# A nanobody against a Fusobacterium GH114 protein

The target is a glycoside-hydrolase family GH114 TIM-barrel domain-containing protein from Fusobacterium nucleatum.

Target sequence: MKKEDLKTKFVSELLPSFNADKLYEAIKDYNDEDINSLDEVKNFLCFLNPENFSDIDEYYQALKNTNYDLLLVEVSYKNAFFTKEQIEDLKIKNNGGKRIVVAYLSIGEAENYRFYWNKKWNKKRPDWIIEESENWEGNYIVKYWSPEWKDIIKEYQKKLDEIEVDGYLLDTVDTYRYFEENYKGTVIN

Starting nanobody, numbered sequentially like the target: QVQLQESGGGLVQAGGSLRLSCAASGRTFSIVLMGWFRQAPGKEREFVAAILWIGGLKYDADSVKGRFAISRDNAKNTVYLQMNSLKPEDTAVYYCAATDPMFGNFRPEGFDYWGQGTQVTVSS

In silico complex, binder last:
């Protein structure tokens, strides 16, 4: 099991910690204050890989049971997003203080486990999906300027807005480097 | 897995400016937070500023608010600390730090990777 897989398990307070010193250090700044802006944040949770949880409710409860000031997290589990009610509840720490909830959003790579992934693409990818990432199984380099991809991102943002997350954590913003390295002379937005 | 290299330190007059750089190499896409700490002789290492790798959220210590600005160049995997209006009490070794754990804080113990440090000396 990779170290990154083990870090994923430390988000859930329901799982045994085999790096107790790291977890203890992370919770030292737990507090019951209302966090109304990013400059008030004293600690954070960045958790993007919920697959080790049994279902969306277990994942939701694991997040709810924490007192971090800022959640930078995946807000879905196997094609299902948290509800607006669940997000509103997550904006309250387990101890009652207010906190900030920011949703993960990859804008430079497509992820084959997302709601927008068409299973037909597993056999024949559209022109705007280039190749699978060497580093992350199930992640695909995309032509990030493609109208098709922009429409997908717009739909994703709309889903996040409907559940009223406080913001987006934009990932894969450096995909332009892949095209500079592999497609010099190609028009890039 | 991640290596950090600071540069840009030196001697400067009070009221002056310096820009520190921290270049990251290795498995840099797993980094969640990068930032700067400083340690004056006889004191504990203290937080200065940090920037979230994704999204660019910035955090500063109260002692440097309005004077120091952290920024990032994604293309170079480099984080900068622009230090303006420098005071003699800013004299310290400045350390670049990064963390890839899924949870953290702004204490030194919450960071996994450290540079070797660069000396900043501010003369009266």
């Amino acid at each position: 099991m990779k170290k990154e897989d083990l870090k994923t398990k430390f988000v859930s307070e329901l799982l045994p910690s085999f790096n107790a010193d790291k977890l203890y250090e992370a919770i030292k700044d737990y507090n019951d204050e209302d966090i109304n802006s990013l400059d008030e944040v004293k600690n954070f949770l960045c958790f993007l890989n919920p697959e080790n949880f049994s279902d969306i409710d277990e994942y939701y409860q694991a997040l709810k049971n924490t007192n971090y000031d800022l959640l930078l997290v995946e807000v879905s589990y196997k094609n299902a997003f948290f509800t607006k009610e669940q997000i509103e509840d997550l904006k309250i720490k387990n101890n009652g203080g207010k906190r900030i909830v920011v949703a993960y959003l990859s804008i430079g790579e497509a992820e084959n486990y997302r709601f927008y992934w068409n299973k037909k693409w597993n056999k024949k990818r559209p022109d705007w999906i280039i190749e699978e990432s060497e580093n992350w199984e199930g992640n695909y380099i995309v032509k990030y300027w493609s109208p098709e991809w922009k429409d997908i991102i717009k739909e994703y943002q709309k889903k996040l807005d409907e559940i009223e997350v406080d913001g987006y954590l934009l990932d894969t913003v450096d995909t332009y480097r892949y095209f500079e390295e592999n497609y010099k002379g190609t028009v890039i937005n | 897995q991640v290596q950090l290299q600071e540069s840009g330190g030196g001697l400067v007059q009070a009221g002056g400016s310096l820009r520190l750089s921290c270049a990251a190499s290795g498995r840099t896409f797993s980094i969640v937070l990068m930032g700067w700490f400083r340690q004056a002789p006889g004191k504990e290492r203290e937080f200065v500023a940090a920037i979230l790798w994704i999204g660019g959220l910035k955090y500063d210590a109260d002692s440097v608010k309005g004077r120091f600005a952290i920024s990032r160049d994604n293309a170079k995997n480099t984080v900068y600390l622009q230090m303006n209006s420098l005071k003699p009490e800013d004299t310290a070794v400045y350390y670049c730090a990064a963390t890839d754990p899924m949870f953290g804080n702004f204490r030194p113990e919450g960071f996994d990777y450290w540079g070797q440090g660069t000396q900043v000396t501010v003369s009266s």

All structures, and the effect of every mutation on binding, are computed predictions rather than measurements.

## CDR1 and the flanks of CDR3

The first variant changes nanobody L to Q at position 33 and D to Y at position 112. L33, in CDR1, lies against target F44, and D112, in CDR3, forms a salt bridge with target K22. With both mutations in place, predicted binding falls below that of the starting design, which remains the running best. The variant cannot be placed reliably on the target. Losing a hydrophobic contact, a charge pair or both could be responsible.

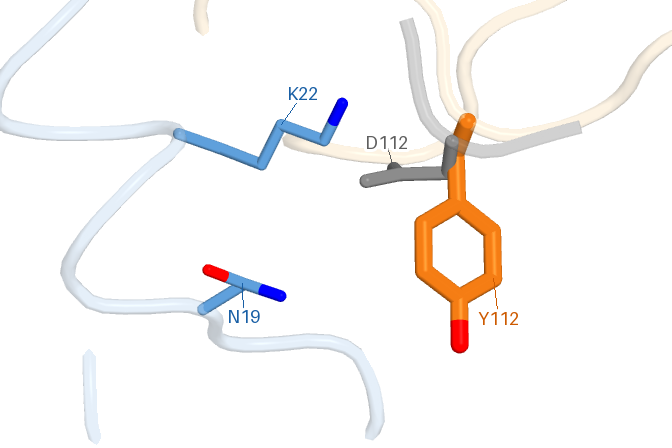
D to Y at position 112 near target N19 and K22, with the old side chain gray, the new one orange and target residues blue. Here and below, any dashes link polar atoms that lie close in one sampled model; the text counts only contacts that most of the models share.

Next come S to I at position 30, which has no consistent target contact, and G to E at position 110, which grazes target K22. After these mutations, the nanobody is predicted to hold the target more loosely than the running best does. Its placement is uncertain, and the sparse original contacts do not explain the loss.

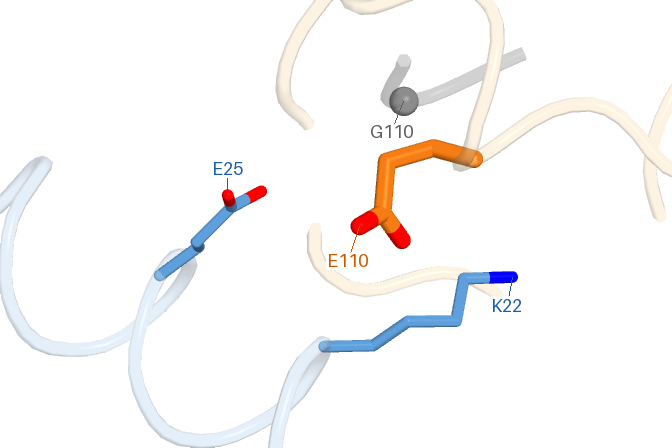
G to E at position 110, with target K22 and E25.

The next variant combines L to D at position 57, P to G at position 101 and G to A at position 110. L57, in CDR2, rests on target L38, while P101 and, faintly, G110 meet target K22. With the running best as the baseline, the trio sharply lowers predicted affinity. No dependable pose emerges. A carboxylate beside a leucine is a plausible liability, though its effect is not isolated.

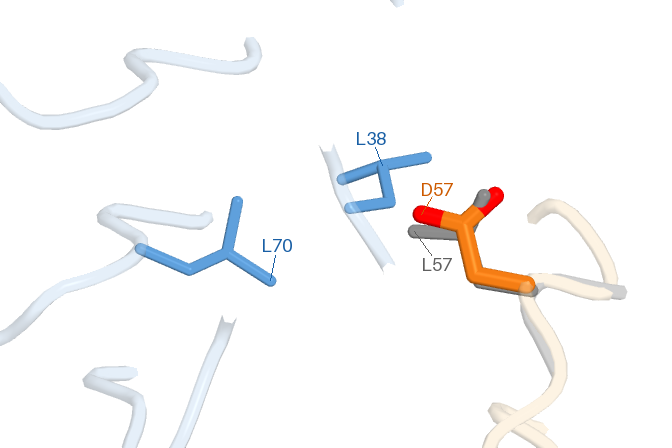
L to D at position 57, overlaid on the earlier design's pose, with target L38 and L70.

## The middle of CDR3 and its neighbours

V to I at position 32 is paired with F to E at position 103. V32 touches target C46, and F103 nestles among target F10, K22, L23, A26, L45 and Y68. With this pair in place, predicted binding falls steeply. The binding geometry is unresolved, but putting a charge into such a hydrophobic pocket is probably costlier than adding one carbon to valine.

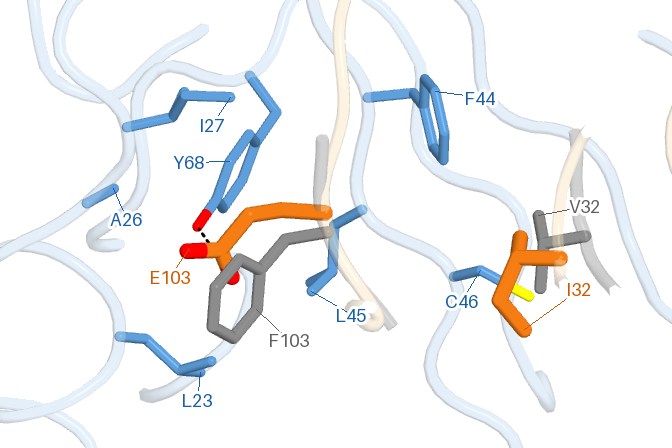
F to E at position 103 and V to I at position 32, with target L23, A26, L45, C46 and Y68.

Another variant makes S to R at position 30, which lacks a regular partner, and F to L at position 103, in the same pocket. After these mutations, the modelled grip is looser than that of the running best. The pose is again unreliable. Leucine is hydrophobic but may fill the pocket less completely than a ring, and the arginine could also contribute.

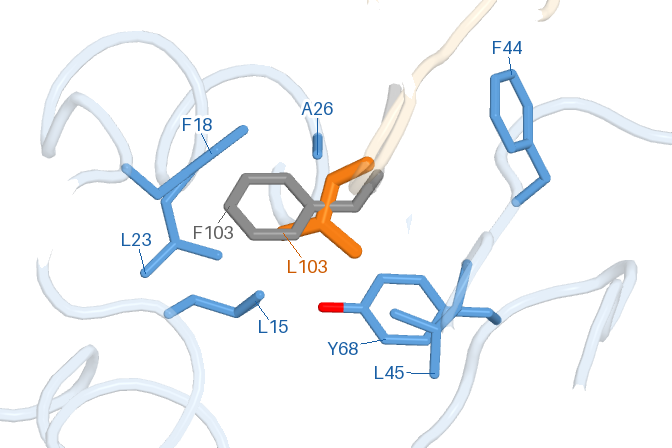
F to L at position 103, with target F18, L23, A26, L45 and Y68.

M to Y at position 102 comes with N to F at position 105. M102 contacts target F10 and F47 and shares a backbone hydrogen bond with target C46, while N105 hydrogen-bonds to the backbone of target E25. Relative to the running best, the pair greatly lowers predicted affinity. The model finds no convincing arrangement. Two rings may crowd the loop, and phenylalanine cannot reproduce asparagine's side-chain hydrogen bonding.

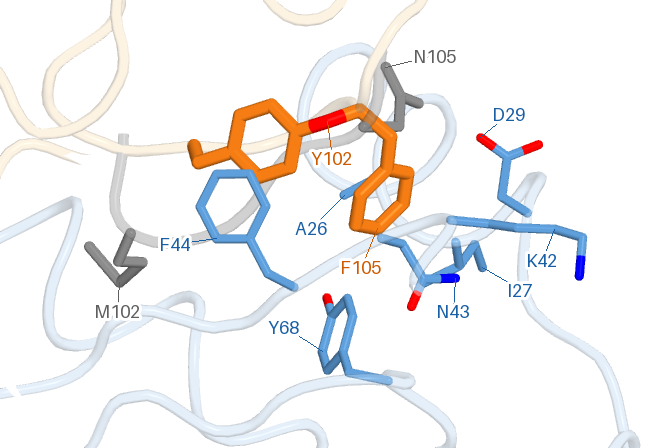
M to Y at position 102 and N to F at position 105, overlaid on the earlier design's pose, with target D29, N43 and F44.

Next are L to E at position 33, against target F44, and D to L at position 100, which has no persistent partner on the target. With these in place, computed binding drops a long way. No trustworthy pose results. As with glutamine, a polar replacement for L33 may suit the target's aromatic ring poorly.

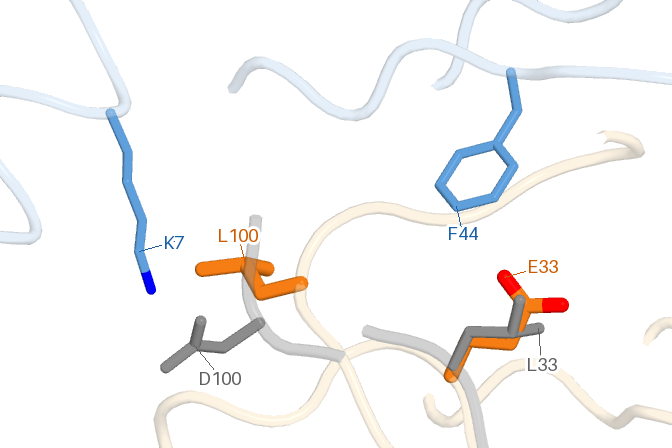
D to L at position 100 and L to E at position 33, overlaid on the earlier design's pose, with target K7 and F44.

Three mutations follow: V to E at position 32, F to T at position 106 and G to R at position 110. The original residues meet target C46, K42 and, marginally, K22, respectively. After all three, the nanobody is expected to hold on far more loosely than the running best does. Its position is indeterminate. Two hydrophobic side chains are lost and arginine is introduced near a lysine, and any of these could matter.

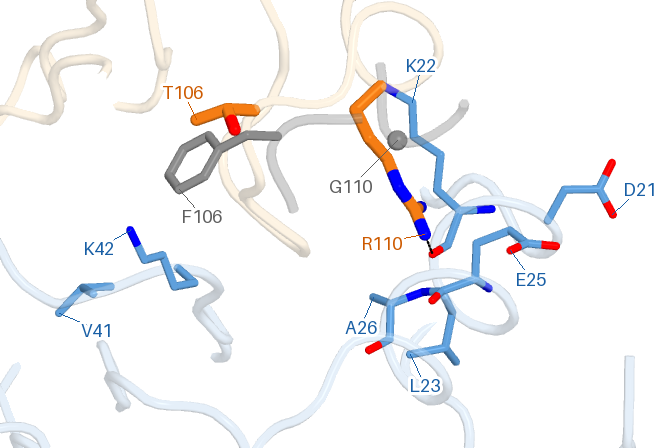
G to R at position 110 and F to T at position 106, with target K22, E25, V41 and K42.

The next variant carries K to T at position 58, M to N at position 102 and G to A at position 110. K58 makes no lasting target contact, M102 lies against target F10 and F47, and G110 skims target K22. Against the running best, this combination raises predicted affinity and is carried forward. N102 keeps the backbone bond to target C46 but now touches target L15, and nanobody N105 gains contact with target D29. T58 remains unengaged, and A110 brushes target E25. The loop may settle more comfortably, although no single mutation can take the credit.

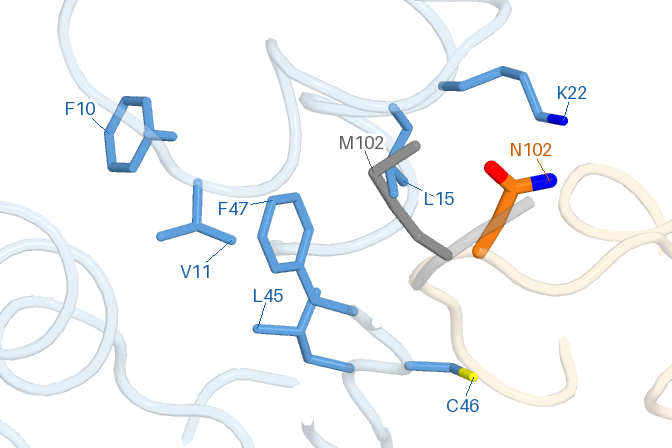
M to N at position 102, with target F10, L15, C46 and F47.

## The target's strands and the adjoining helix

V to L at position 32 accompanies L to F at position 52. In the running best, V32 no longer contacts the target consistently, and L52, in CDR2, touches target L72. With both in place, predicted binding rises, and this variant becomes the running best. L32 reaches target F44 and C46, while F52 spans target F44 and L72. The larger side chains probably cover this hydrophobic strand surface more fully. Elsewhere, nanobody T99 and N105 gain hydrogen bonds to target K22 and D29, respectively, and nanobody R107 loses contact with target K28.

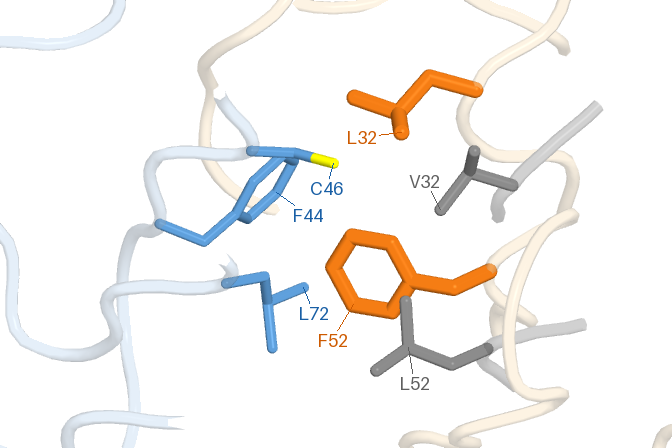
L to F at position 52 and V to L at position 32, with target F44, C46 and L72.

N to A at position 102 is tested with N to P at position 105. N102 contacts target L15 and C46, and N105 touches target N43 and hydrogen-bonds to target D29 and the E25 backbone. After this pair, the predicted hold is much looser than the running best's. No reliable complex is obtained. Proline removes hydrogen-bonding groups and restricts the backbone, which could disturb the neighbouring bond between nanobody G104 and target F44.

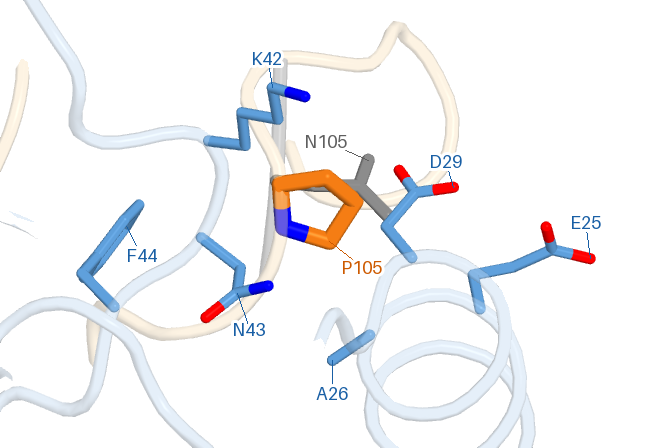
N to P at position 105, with target E25, D29, N43 and F44.

Within CDR2, F to L at position 52 is combined with L to I at position 57. F52 bridges target F44 and L72, and L57 rests on target L38. Compared with the running best, these mutations lower predicted affinity substantially. L52 retains only L72, and I57 merely grazes target L38, L72 and L169. Both residues remain hydrophobic, so size and branching appear to matter too.

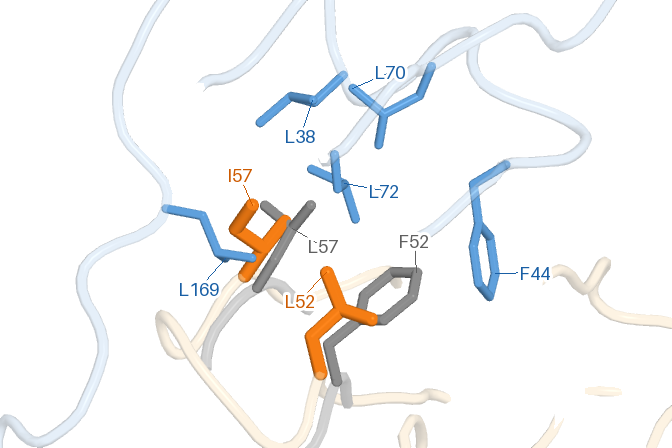
L to I at position 57 and F to L at position 52, with target L38, F44, L72 and L169.

F to L at position 52, between target F44 and L72, now joins F to I at position 103, which contacts target L15, K22, L23, A26, L45 and Y68. With these in place, modelled binding falls. L52 again loses F44. I103 keeps A26 and Y68 and finds target F18, but gives up the rest of the pocket, suggesting that it fills the space less well than the ring.

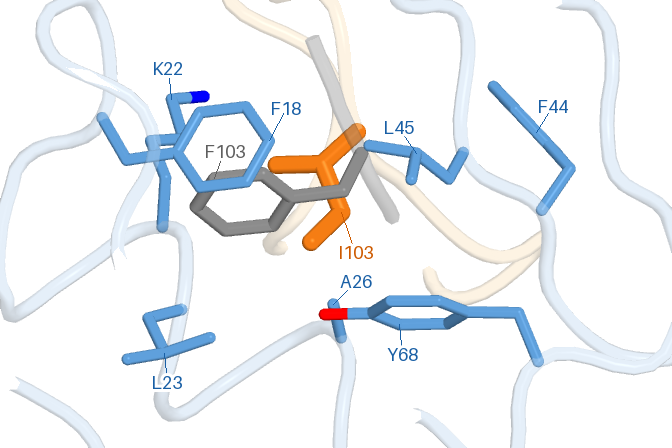
F to I at position 103, with target F18, L23, A26, L45 and Y68.

G to A at position 55 is paired with R to Y at position 107. G55 lightly contacts target L169 and L170, and R107 forms a salt bridge with target D29. After these mutations, the nanobody is predicted to hold on more loosely than the running best does. A55 brushes only L169. Y107 lies along target E25, K28 and D29, but the salt bridge is gone, and nanobody N105 no longer nestles against D29. Broader contact may not compensate for the missing charge pair.

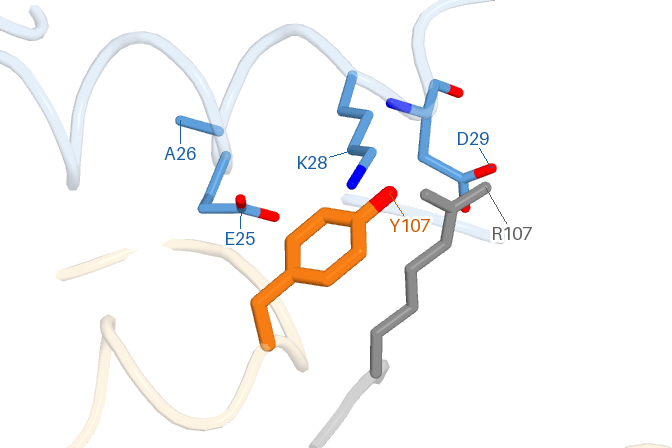
R to Y at position 107, with target E25, K28 and D29.

## The start of CDR3 and the length of CDR2

F to L at position 52, beside target F44 and L72, is next combined with T to N at position 99, which hydrogen-bonds to target K22. Relative to the running best, the pair lowers computed affinity. L52 touches only L72, and N99 scarcely reaches K22. Every reversal to L52 has lost the F44 contact and fared worse, which suggests that the ring matters, though a second mutation is always present.

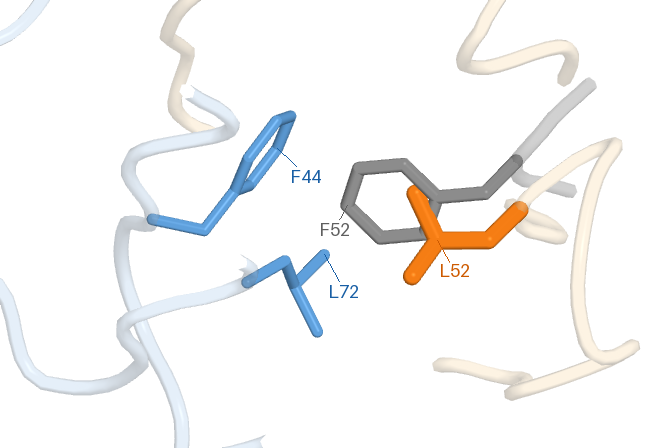
F to L at position 52, with target F44 and L72.

T to L at position 99 comes with P to G at position 101. T99 hydrogen-bonds to target K22, which P101 now only skims. With both in place, predicted binding rises markedly, giving a new running best. L99 trades the hydrogen bond for contact with target F44, and G101 has no regular partner. Further burial of F44 probably helps, and glycine may let the loop adjust. Since G101 also appeared in an earlier, much weaker variant, it does not guarantee a gain.

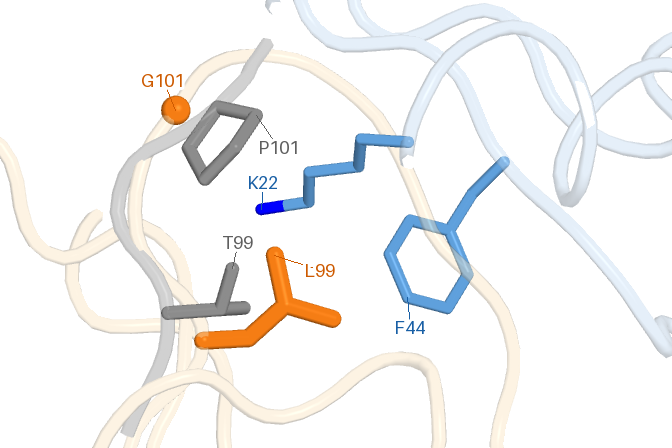
T to L at position 99 and P to G at position 101, with target K22 and F44.

L to R at position 33 accompanies Y to L at position 59. L33 lies against target F44, and Y59 covers target L38 and V41. After these mutations, the expected hold is far looser than the running best's. R33 still touches F44, but L59 keeps only V41. Nanobody N102 loses a hydrogen bond to the target C46 backbone, and nanobody D62 approaches the like-charged target D39. A charge in the hydrophobic cluster and thinner coverage of L38 could both contribute.

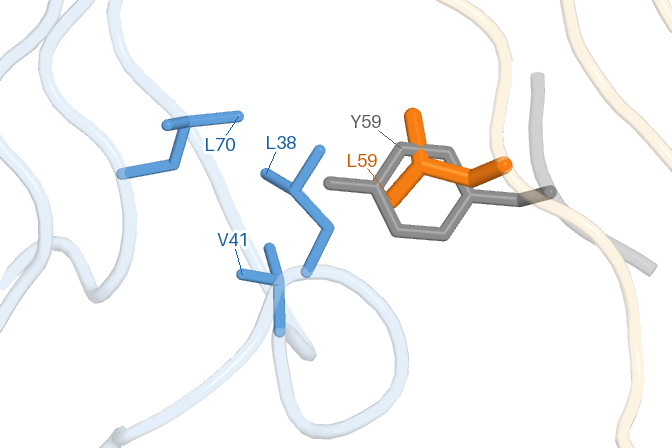
Y to L at position 59, with target L38, V41 and L70.

I to Y at position 54 is paired with D to Y at position 100. I54 contacts target L169 and D171, and the D100 backbone hydrogen-bonds to target K22. With the running best as the baseline, the pair lowers predicted affinity. Y100 keeps the backbone bond, and nanobody N105 gains one to the target A26 backbone, but Y54 touches only D171. The lost hydrophobic contact with L169 is a plausible cause.

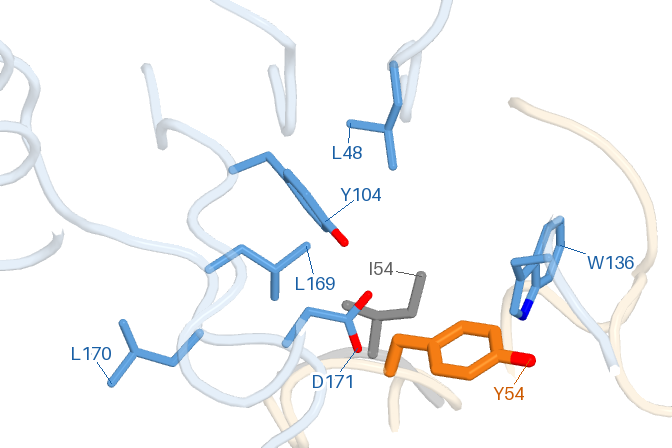
I to Y at position 54, with target L169, L170 and D171.

## What the predictions favor

The overall best design carries L32, F52, T58, L99, G101, N102 and A110. It has a confidently modelled interface and is predicted to bind far better than the starting nanobody.

Final sequence: QVQLQESGGGLVQAGGSLRLSCAASGRTFSILLMGWFRQAPGKEREFVAAIFWIGGLTYDADSVKGRFAISRDNAKNTVYLQMNSLKPEDTAVYYCAALDGNFGNFRPEAFDYWGQGTQVTVSS

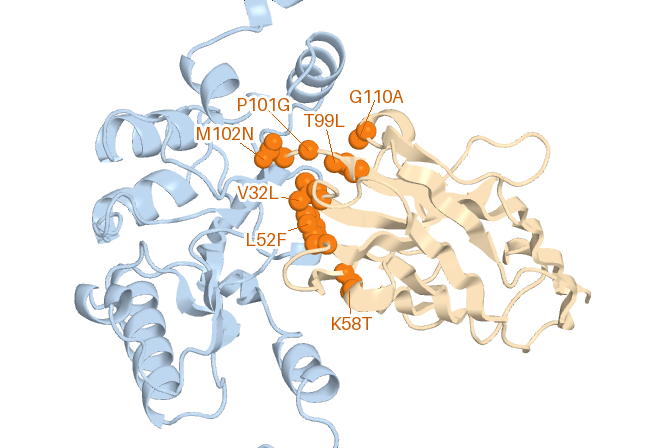
The whole final complex, with the target pale blue, the nanobody pale orange and side chains that differ from the start as orange spheres.

The predictions favor a hydrophobic cluster around target F44, supplied by nanobody L32, L33, F52, L99 and F106. They also favor phenylalanine at position 103, filling the pocket between the target's K22–A26 helix segment, L45 and Y68. In CDR2, I54 covers target L169, while L57 and Y59 cover target L38.

Polar contacts frame this core. The backbones of nanobody N102, G104 and G55 hydrogen-bond to those of target C46, F44 and L170, respectively. Nanobody N105 and R107 engage target D29, and nanobody D112 and framework D73 form salt bridges with target K22 and R177, respectively.

Because mutations were always tested in groups, the preference at each position is an inference. The predictions argue against polar or charged replacements at positions 32, 33, 57 and 103, smaller side chains at 52, 59 and 103, and rings at 54 and 102. They favor keeping asparagine at 105 and the complementary charges at 107 and 112.